# Mutating a minibinder against a Porphyromonas DUF4160 protein

The target is a DUF4160 domain-containing protein from Porphyromonas.

Target sequence: MPTIFTLYGYRFMFYSNDHEPIHVHAIKGNSRAKFDLFPTVVLVSSSGVKAHELRLLEQIVVENRAHIIEQWLIYFNSDRRYERN

Starting minibinder: MSEEERKELIKKVKKLRRKSKKLIKRYYKLLAAGKIKKQPPGIGPQSGYLVYIAEYKMKKDVEKMSDKELEDDYRILTVVYNVLDKKVKKAEQ

The two are predicted to dock like this:
Amino acid sequence: MPTIFTLYGYRFMFYSNDHEPIHVHAIKGNSRAKFDLFPTVVLVSSSGVKAHELRLLEQIVVENRAHIIEQWLIYFNSDRRYERN
Amino acid sequence: MSEEERKELIKKVKKLRRKSKKLIKRYYKLLAAGKIKKQPPGIGPQSGYLVYIAEYKMKKDVEKMSDKELEDDYRILTVVYNVLDKKVKKAEQ
């Protein structure tokens, strides 16, 4: 399970069997939120996350949207074991 | 970023957009010929989704984009192009 980055105790990650649409999971203990990233950032679901933390998480996802999308596309479409570039 | 750096980035984005449009034409030709295979869930984006992302990114006038938007657009479209190019070449085999 690739972790893209960690911030404020949340791991921002995607699962190895994830699929389209591009999304990211923010996980901290039993707290979790899922955001779709394309064409815009949309909160899909959450559990155990206070409203002010949801707004913070959304801001973080918006600020890092391009990076997250890039990492998602690389992970699911690159031959990481064969990459010589 | 500097005005010169911005002008150079715009040139790169425009070039990448031209390459992407050509690649998408090849994709549509293959799709019409029935040569585009669907991938199982969990194996990455379908070629059609990559085309959707690329076409969406190319709608906005580069001259109206902020420096951050330009950098983000170039970053995303580069990866989308590279992934789609591999899939199209495979389908052409």

Every structure and every change in binding described here is computed rather than measured.

## Candidate 1: V79Y

When V79Y is introduced, the predicted complex is far weaker. The binder's Val79, on helix 3, packs against target Glu70 and Leu73. The variant cannot be placed reliably, but tyrosine is plausibly too bulky for this spot. We keep the starting design.

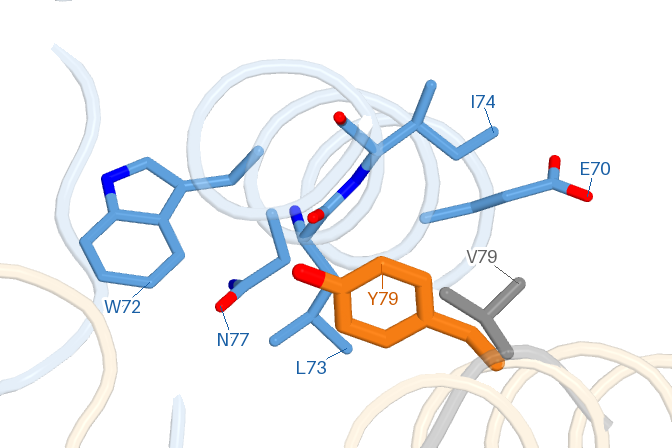
V79Y, overlaid on the earlier pose near target Glu70, Leu73 and Ile74, with the old side chain gray, the new one orange and target residues blue. Here and below, any dashes link polar atoms that lie close in one sampled model; the text follows the consensus of the predictions, so the two can differ.

## Candidate 2: R75F and K87R

Given R75F and K87R, the variant is expected to fall far short of the starting design. On helix 3, the binder's Arg75 hydrogen-bonds to target His67 and forms a salt bridge with Glu70, while its Lys87 only grazes target Asn77. No trustworthy pose emerges. Phenylalanine can make neither of arginine's polar interactions, so R75F is the likelier cause, though it is not tested alone.

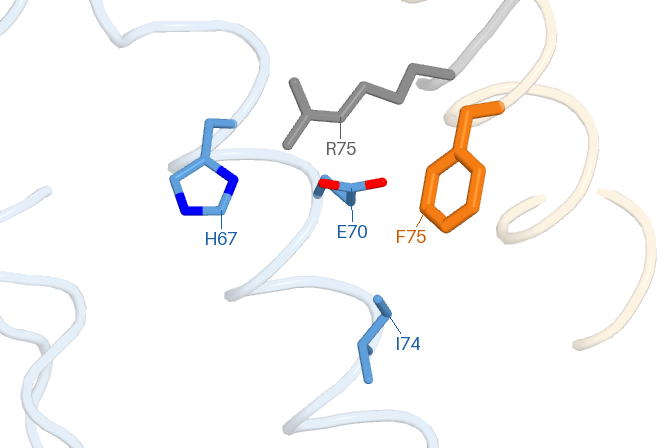
R75F beside target His67, Glu70 and Ile74.

## Candidate 3: I53K

The modelled grip of the I53K variant loosens. The binder's Ile53, on helix 2, rests against target Phe38. The new pose is uncertain, but lysine would bring a charge into a hydrophobic contact, which is probably costly.

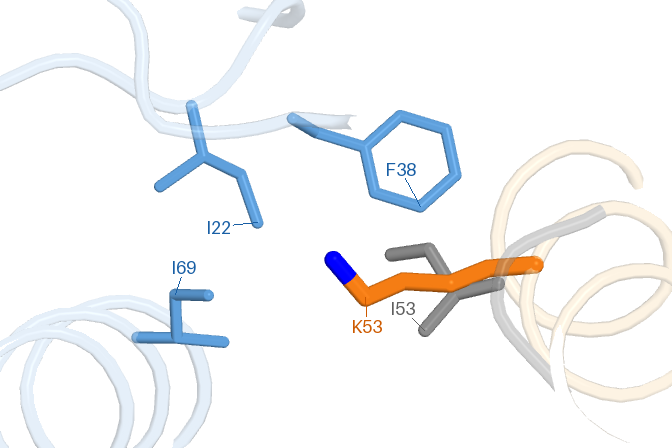
I53K among target Ile22, Phe38 and Ile69.

## Candidate 4: K68R and I76T

From what the model says, K68R with I76T likely diminishes binding. The binder's Lys68 just brushes target Glu63, whereas its Ile76, also on helix 3, packs against target Ala66 and Ile69. Without a dependable pose or separate tests, I can only suspect that the smaller, more polar threonine serves this hydrophobic patch poorly.

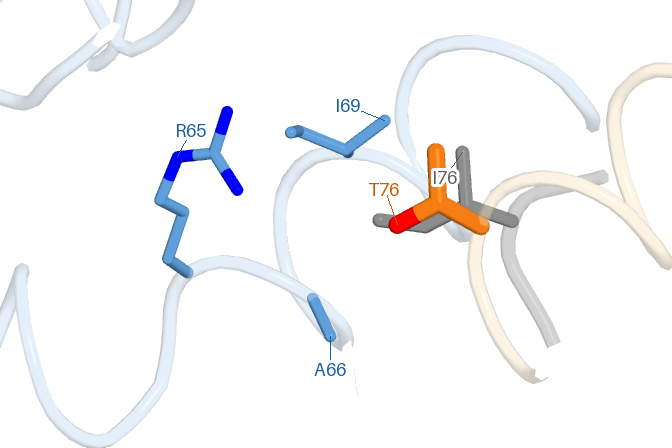
I76T near target Arg65, Ala66 and Ile69.

## Candidate 5: I53R and Y56W

Following I53R and Y56W, the complex shows severely impaired binding in the prediction. The binder's Ile53 and Tyr56 both lean on target Phe38, and Tyr56 also covers target Pro39. The variant finds no convincing placement. A positive charge at 53 may again be the trouble, but the larger ring at 56 could contribute.

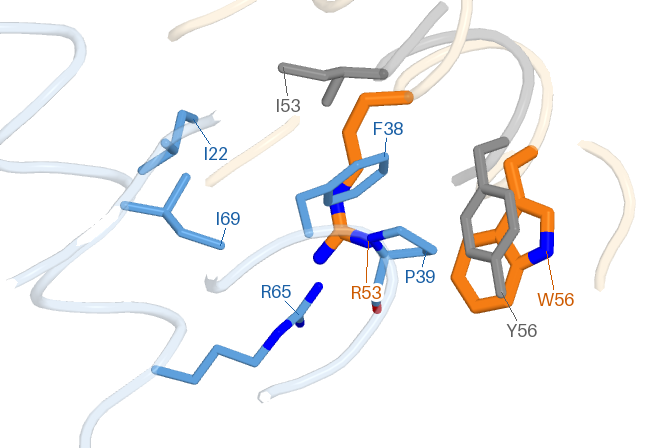
I53R and Y56W, overlaid on the earlier pose, with target Phe38, Pro39 and their neighbours.

## Candidate 6: Q39E and G44P

When Q39E and G44P are introduced, the predicted complex is tighter. Both lie in a binder loop, where position 39 makes no lasting target contact as either residue. Gly44 skims target Glu20 and Phe76; Pro44 skims Phe76 and Asn77, and the binder's neighbouring Pro45 gains packing against Phe76.

Proline may stiffen the loop helpfully, or the added negative charge may matter; we cannot separate the two. This becomes the best design so far, and both mutations carry forward.

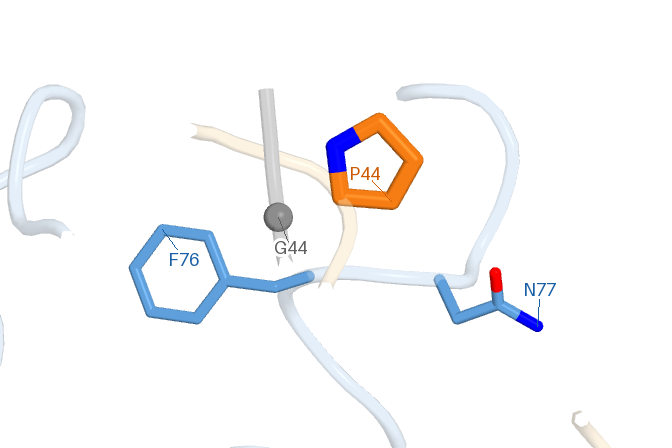
G44P beside target Phe76 and Asn77.

## Candidate 7: I53T

Given I53T, the variant is expected to bind far less well than the best design so far, and its pose is unresolved. Threonine keeps the branched shape of the binder's Ile53 but is shorter and carries a hydroxyl. It probably offers target Phe38 too little nonpolar surface.

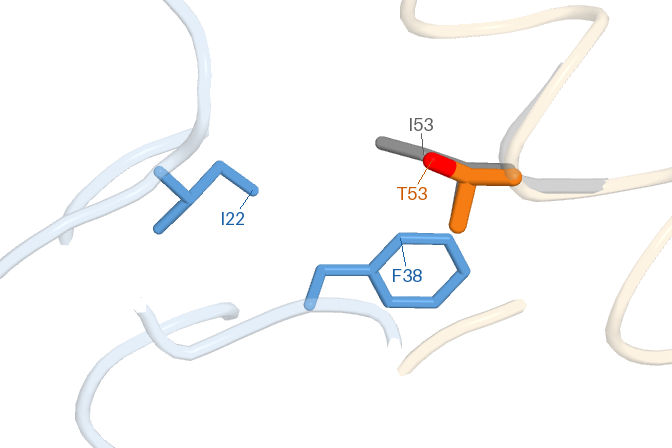
I53T, overlaid on the earlier pose, near target Ile22 and Phe38.

## Candidate 8: Y49M and Y56W

With Y49M and Y56W, the modelled grip loosens. The binder's Tyr49, on helix 2, packs against target Glu20 and Ile22 and hydrogen-bonds to the Ile22 backbone. Methionine touches Glu20 and Trp72 but gives up both interactions with Ile22.

The binder's Trp56 retains the contacts with target Phe38 and Pro39, and its Pro44 gains packing on target Phe76. That points to the missing Tyr49 ring and hydroxyl as the likelier cost.

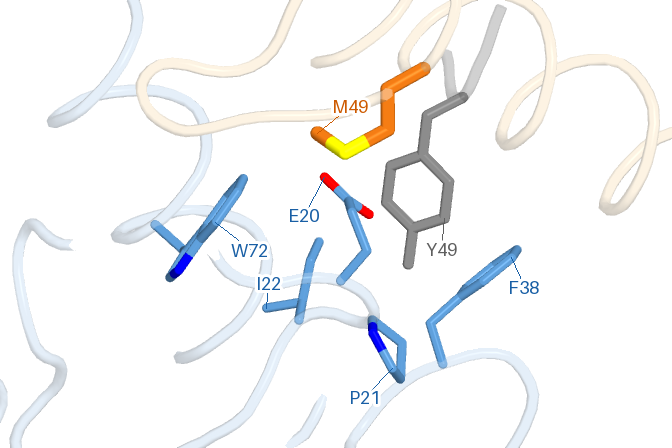
Y49M with target Glu20, Pro21, Ile22, Phe38 and Trp72.

## Candidate 9: K57L

From what the model says, K57L likely enhances binding by a large margin. The binder's Lys57, on helix 2, holds a positive charge close to target Arg65. Leucine removes that charge and packs against target Phe38, so relief of repulsion and a better hydrophobic fit probably work together. This single mutation carries forward into the new best design so far.

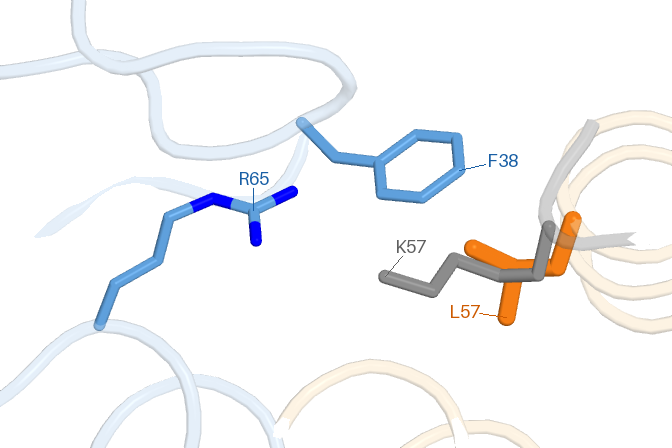
K57L near target Phe38 and Arg65.

## Candidate 10: L50D and D72T

Following L50D and D72T, predicted binding is badly impaired. The binder's Leu50, on helix 2, lightly touches target Leu73 and Asn77, and aspartate there hydrogen-bonds to Asn77. On helix 3, Asp72 packs on target Ala66, while threonine merely grazes target Arg65.

The whole pose shifts: the binder's Pro45 loses its packing on target Phe76, and its Arg75 loses packing on target His67 and Glu70. The new hydrogen bond apparently cannot repay this disturbance, whichever mutation causes it.

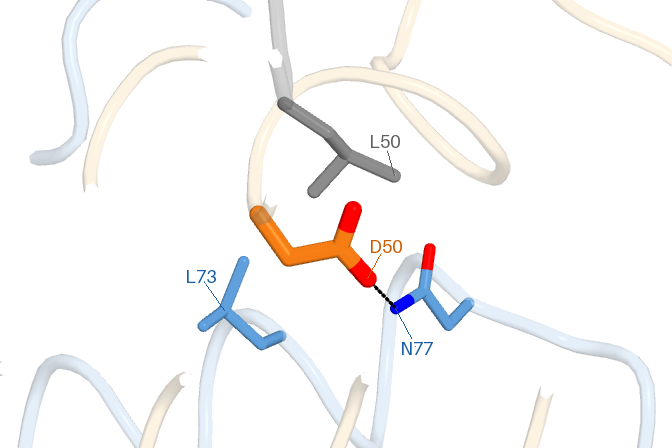
L50D beside target Leu73 and Asn77.

## Candidate 11: E71K and V83F

When E71K and V83F are introduced, the predicted complex is about as tight as before. Binder position 71, on helix 3, has no steady target contact with either charge. Further along, Phe83 keeps valine's contact with target Asn77 and also reaches target Ile74. There seems to be room for the ring, but the pair brings no clear gain and is dropped.

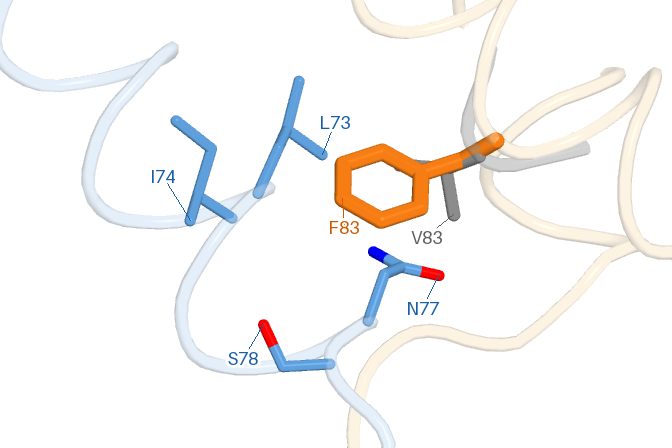
V83F with target Leu73, Ile74, Asn77 and Ser78.

## Candidate 12: I53V and I76V

Given I53V and I76V, the variant is expected to fall short of the best design so far. The binder's Val53 still meets target Phe38, and its Val76 still meets target Ala66 and Ile69. The partners are unchanged, but each side chain is a carbon smaller, so one or both may fill the space less snugly.

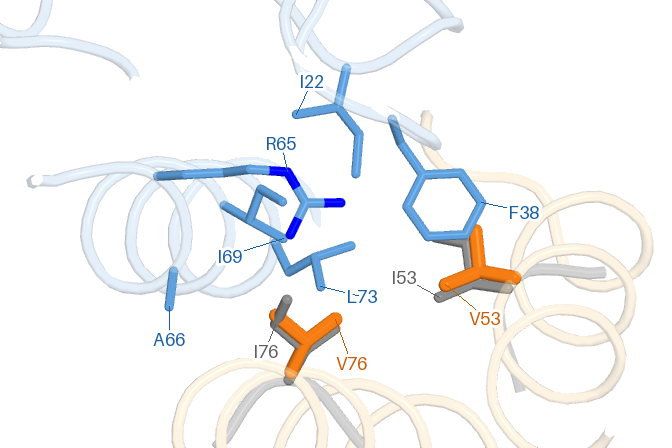
I53V and I76V with target Phe38, Ala66, Ile69 and surrounding residues.

## Candidate 13: L57F and K90H

The modelled grip of the L57F and K90H variant loosens sharply. Like leucine, the binder's Phe57 packs on target Phe38, and position 90 on helix 3 makes no steady contact before or after. Elsewhere, the binder's Ile43 gains target Asn17 and Phe76, while its Val79 loses target Glu70. These contacts do not explain so large a drop, though the ring at 57 may fit awkwardly.

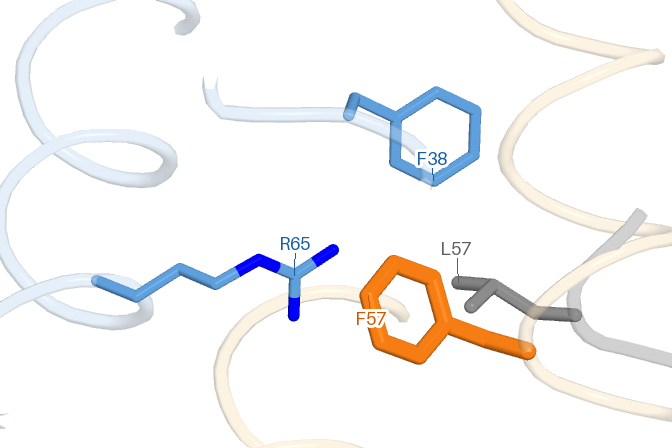
L57F near target Phe38 and Arg65.

## Candidate 14: V79F

From what the model says, V79F likely diminishes binding. The binder's Phe79 keeps target Leu73 but trades Glu70 for Ile74. Tyrosine also does poorly here, so the site seems to prefer a compact side chain to an aromatic ring.

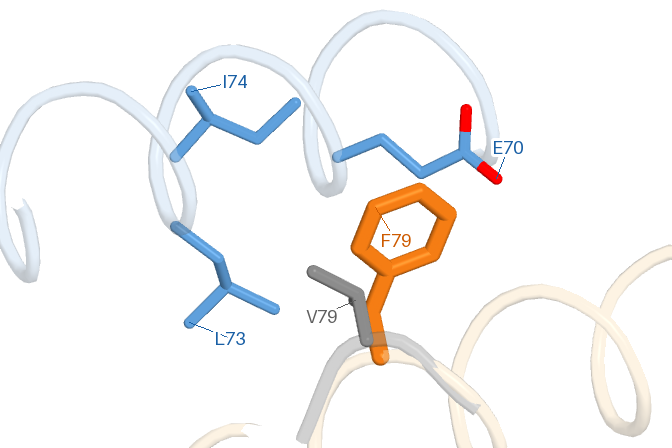
V79F among target Glu70, Leu73 and Ile74.

## Candidate 15: P44G and K86E

Following P44G and K86E, the complex shows improved binding in the prediction. In the best design so far, the binder's Pro44 packs on target Trp72 and Phe76. Restoring glycine exchanges that packing for a backbone-to-backbone hydrogen bond with target Asp18, and the binder's Ile43 settles against target Asn17 and Phe76. On helix 3, Lys86 has no steady partner, whereas Glu86 hydrogen-bonds to target Asn77.

Either mutation could supply the gain, and since proline arrives in one improved pair and leaves in another, its own worth remains open. Both mutations carry forward into the new best design so far.

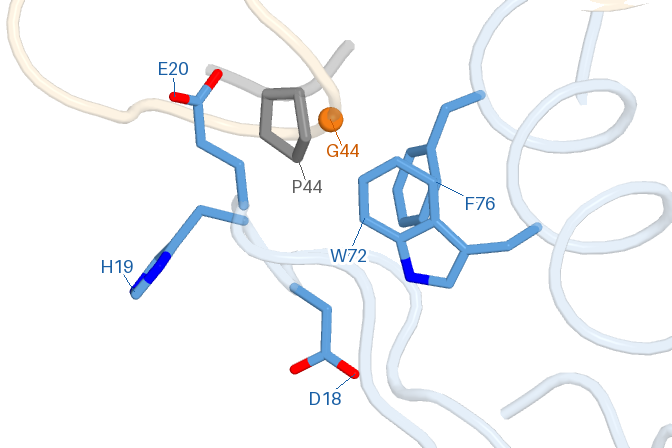
P44G with target Asp18, His19, Glu20, Trp72 and Phe76.

## Candidate 16: I43L and I53Q

When I43L and I53Q are introduced, predicted binding is essentially no different. In the binder's loop, Leu43 gives up isoleucine's packing on target Asn17 and Phe76 and only brushes Phe76, Arg80 and Arg81. The binder's Gly42 gains a backbone hydrogen bond to target Arg80, and its Pro45 packs on target Asn77. However, the bond from binder Gly44 to target Asp18 disappears, as does the hold of binder Tyr49 on target Ile22.

The binder's Gln53 still packs on target Phe38, which suggests that an uncharged side chain of sufficient length can serve here even if polar. Gains and losses may simply cancel, and neither mutation is kept.

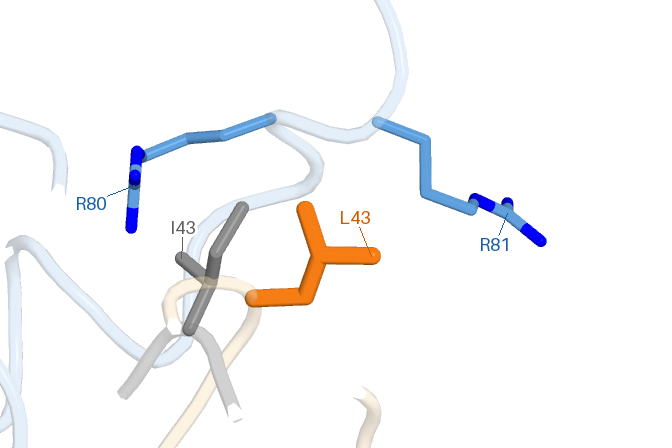
I43L near target Arg80 and Arg81, with the old binder overlaid on the new pose.

## Candidate 17: Y49A and Y52L

Given Y49A and Y52L, the variant is expected to fall far below the best design so far. The binder's Tyr49 lies along target Glu20, Pro21 and Ile22 and bonds to the Ile22 backbone; alanine scarcely reaches Glu20. A turn along helix 2, Leu52 loses tyrosine's contact with target Phe38.

The binder's Ile43 also loses target Asn17, and its Glu86 loses the bond to target Asn77. One or both tyrosines probably help seat the wider interface.

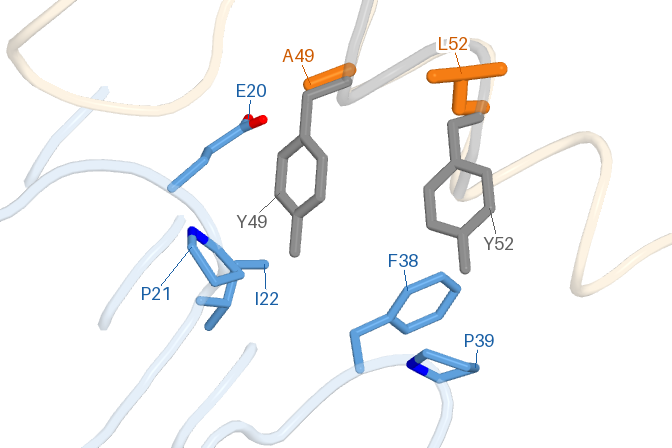
Y49A and Y52L with target Glu20, Pro21, Ile22, Phe38 and Pro39.

## Candidate 18: Y56F and D72S

With Y56F and D72S, the modelled grip neither tightens nor loosens appreciably. The binder's Phe56 covers target Phe38 and Pro39 as tyrosine does, suggesting that the hydroxyl is dispensable. Its Ser72 only grazes target Arg65 and Ala66, so aspartate's packing on Ala66 may count for little. The best design so far stands.

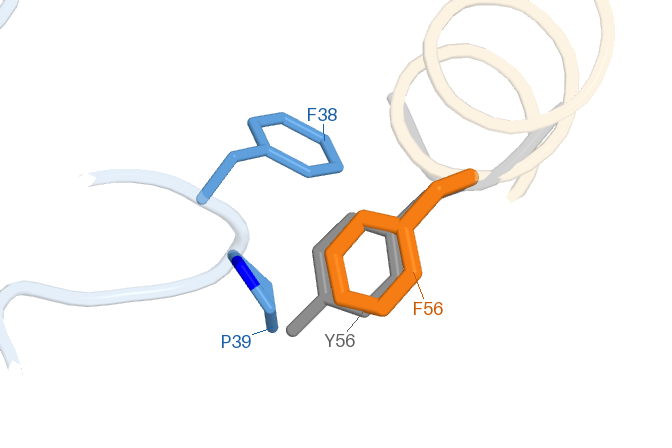
Y56F against target Phe38 and Pro39.

## Candidate 19: Y28K and Q46I

From what the model says, Y28K with Q46I likely diminishes binding. In the binder's loop, Gln46 packs on target Glu20 and makes a backbone hydrogen bond to it, while isoleucine keeps only a glancing contact. That loss is the visible explanation. Position 28, on helix 1, has no steady target contact as either residue, although an indirect effect on the fold is possible.

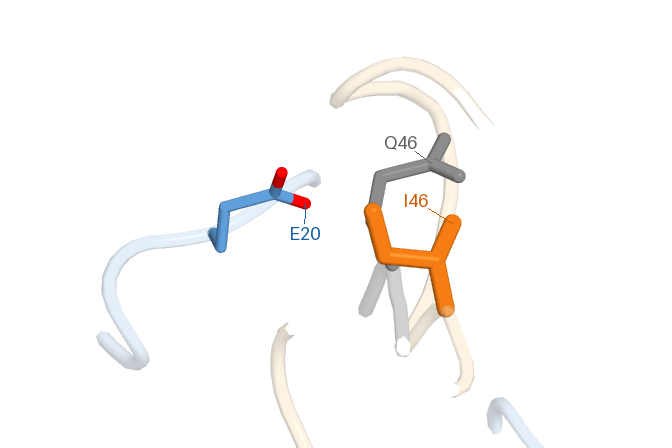
Q46I beside target Glu20.

## The final design

Candidate 15 is the best overall, with a confidently modelled interface and far better predicted binding than the start. It carries Q39E, K57L and K86E, with position 44 back to glycine.

Final sequence: MSEEERKELIKKVKKLRRKSKKLIKRYYKLLAAGKIKKEPPGIGPQSGYLVYIAEYLMKKDVEKMSDKELEDDYRILTVVYNVLDEKVKKAEQ

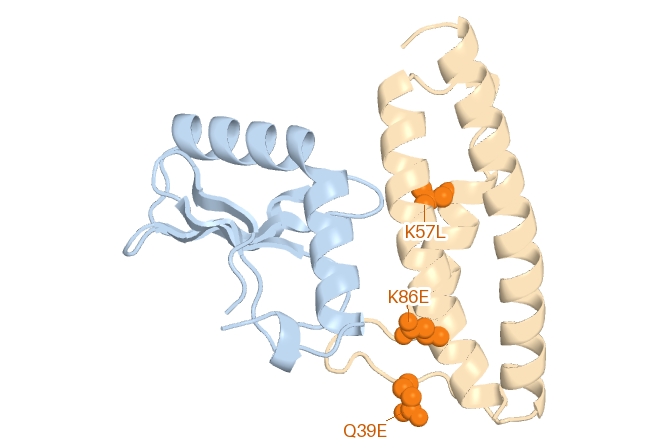
The final complex, with the target pale blue, the binder pale orange and the side chains that differ from the start as orange spheres.

## What this target wants from a binder

The predictions favor a largely hydrophobic face around target Phe38, supplied by the binder's Tyr52, Ile53, Tyr56 and Leu57. Leucine in place of lysine at 57, near target Arg65, is the one gain traceable to a single mutation. Position 53 appears to need length without positive charge, and either tyrosine or phenylalanine seems to serve at 56.

Along the target's loop from Asn17 to Ile22, they favor binder Tyr49 for its ring and hydrogen bond, and Gln46 against target Glu20. The binder's Ile43, Gly44 and Pro45 complete this region, reaching target Asp18 and the patch around Phe76.

Against the target's helix, they favor binder Arg75 paired with target Glu70, a full-sized isoleucine at 76 and a compact valine at 79, with binder Glu86 bonding to target Asn77. Binder positions 72 and 83 appear more forgiving.

They argue against aromatic rings at binder position 79, short or positively charged side chains at 53, and lysine at 57. On the weaker evidence of paired mutations, they also disfavor phenylalanine at 57, aspartate at 50, shrinking Ile76, and replacing Gln46, Tyr49 or Arg75.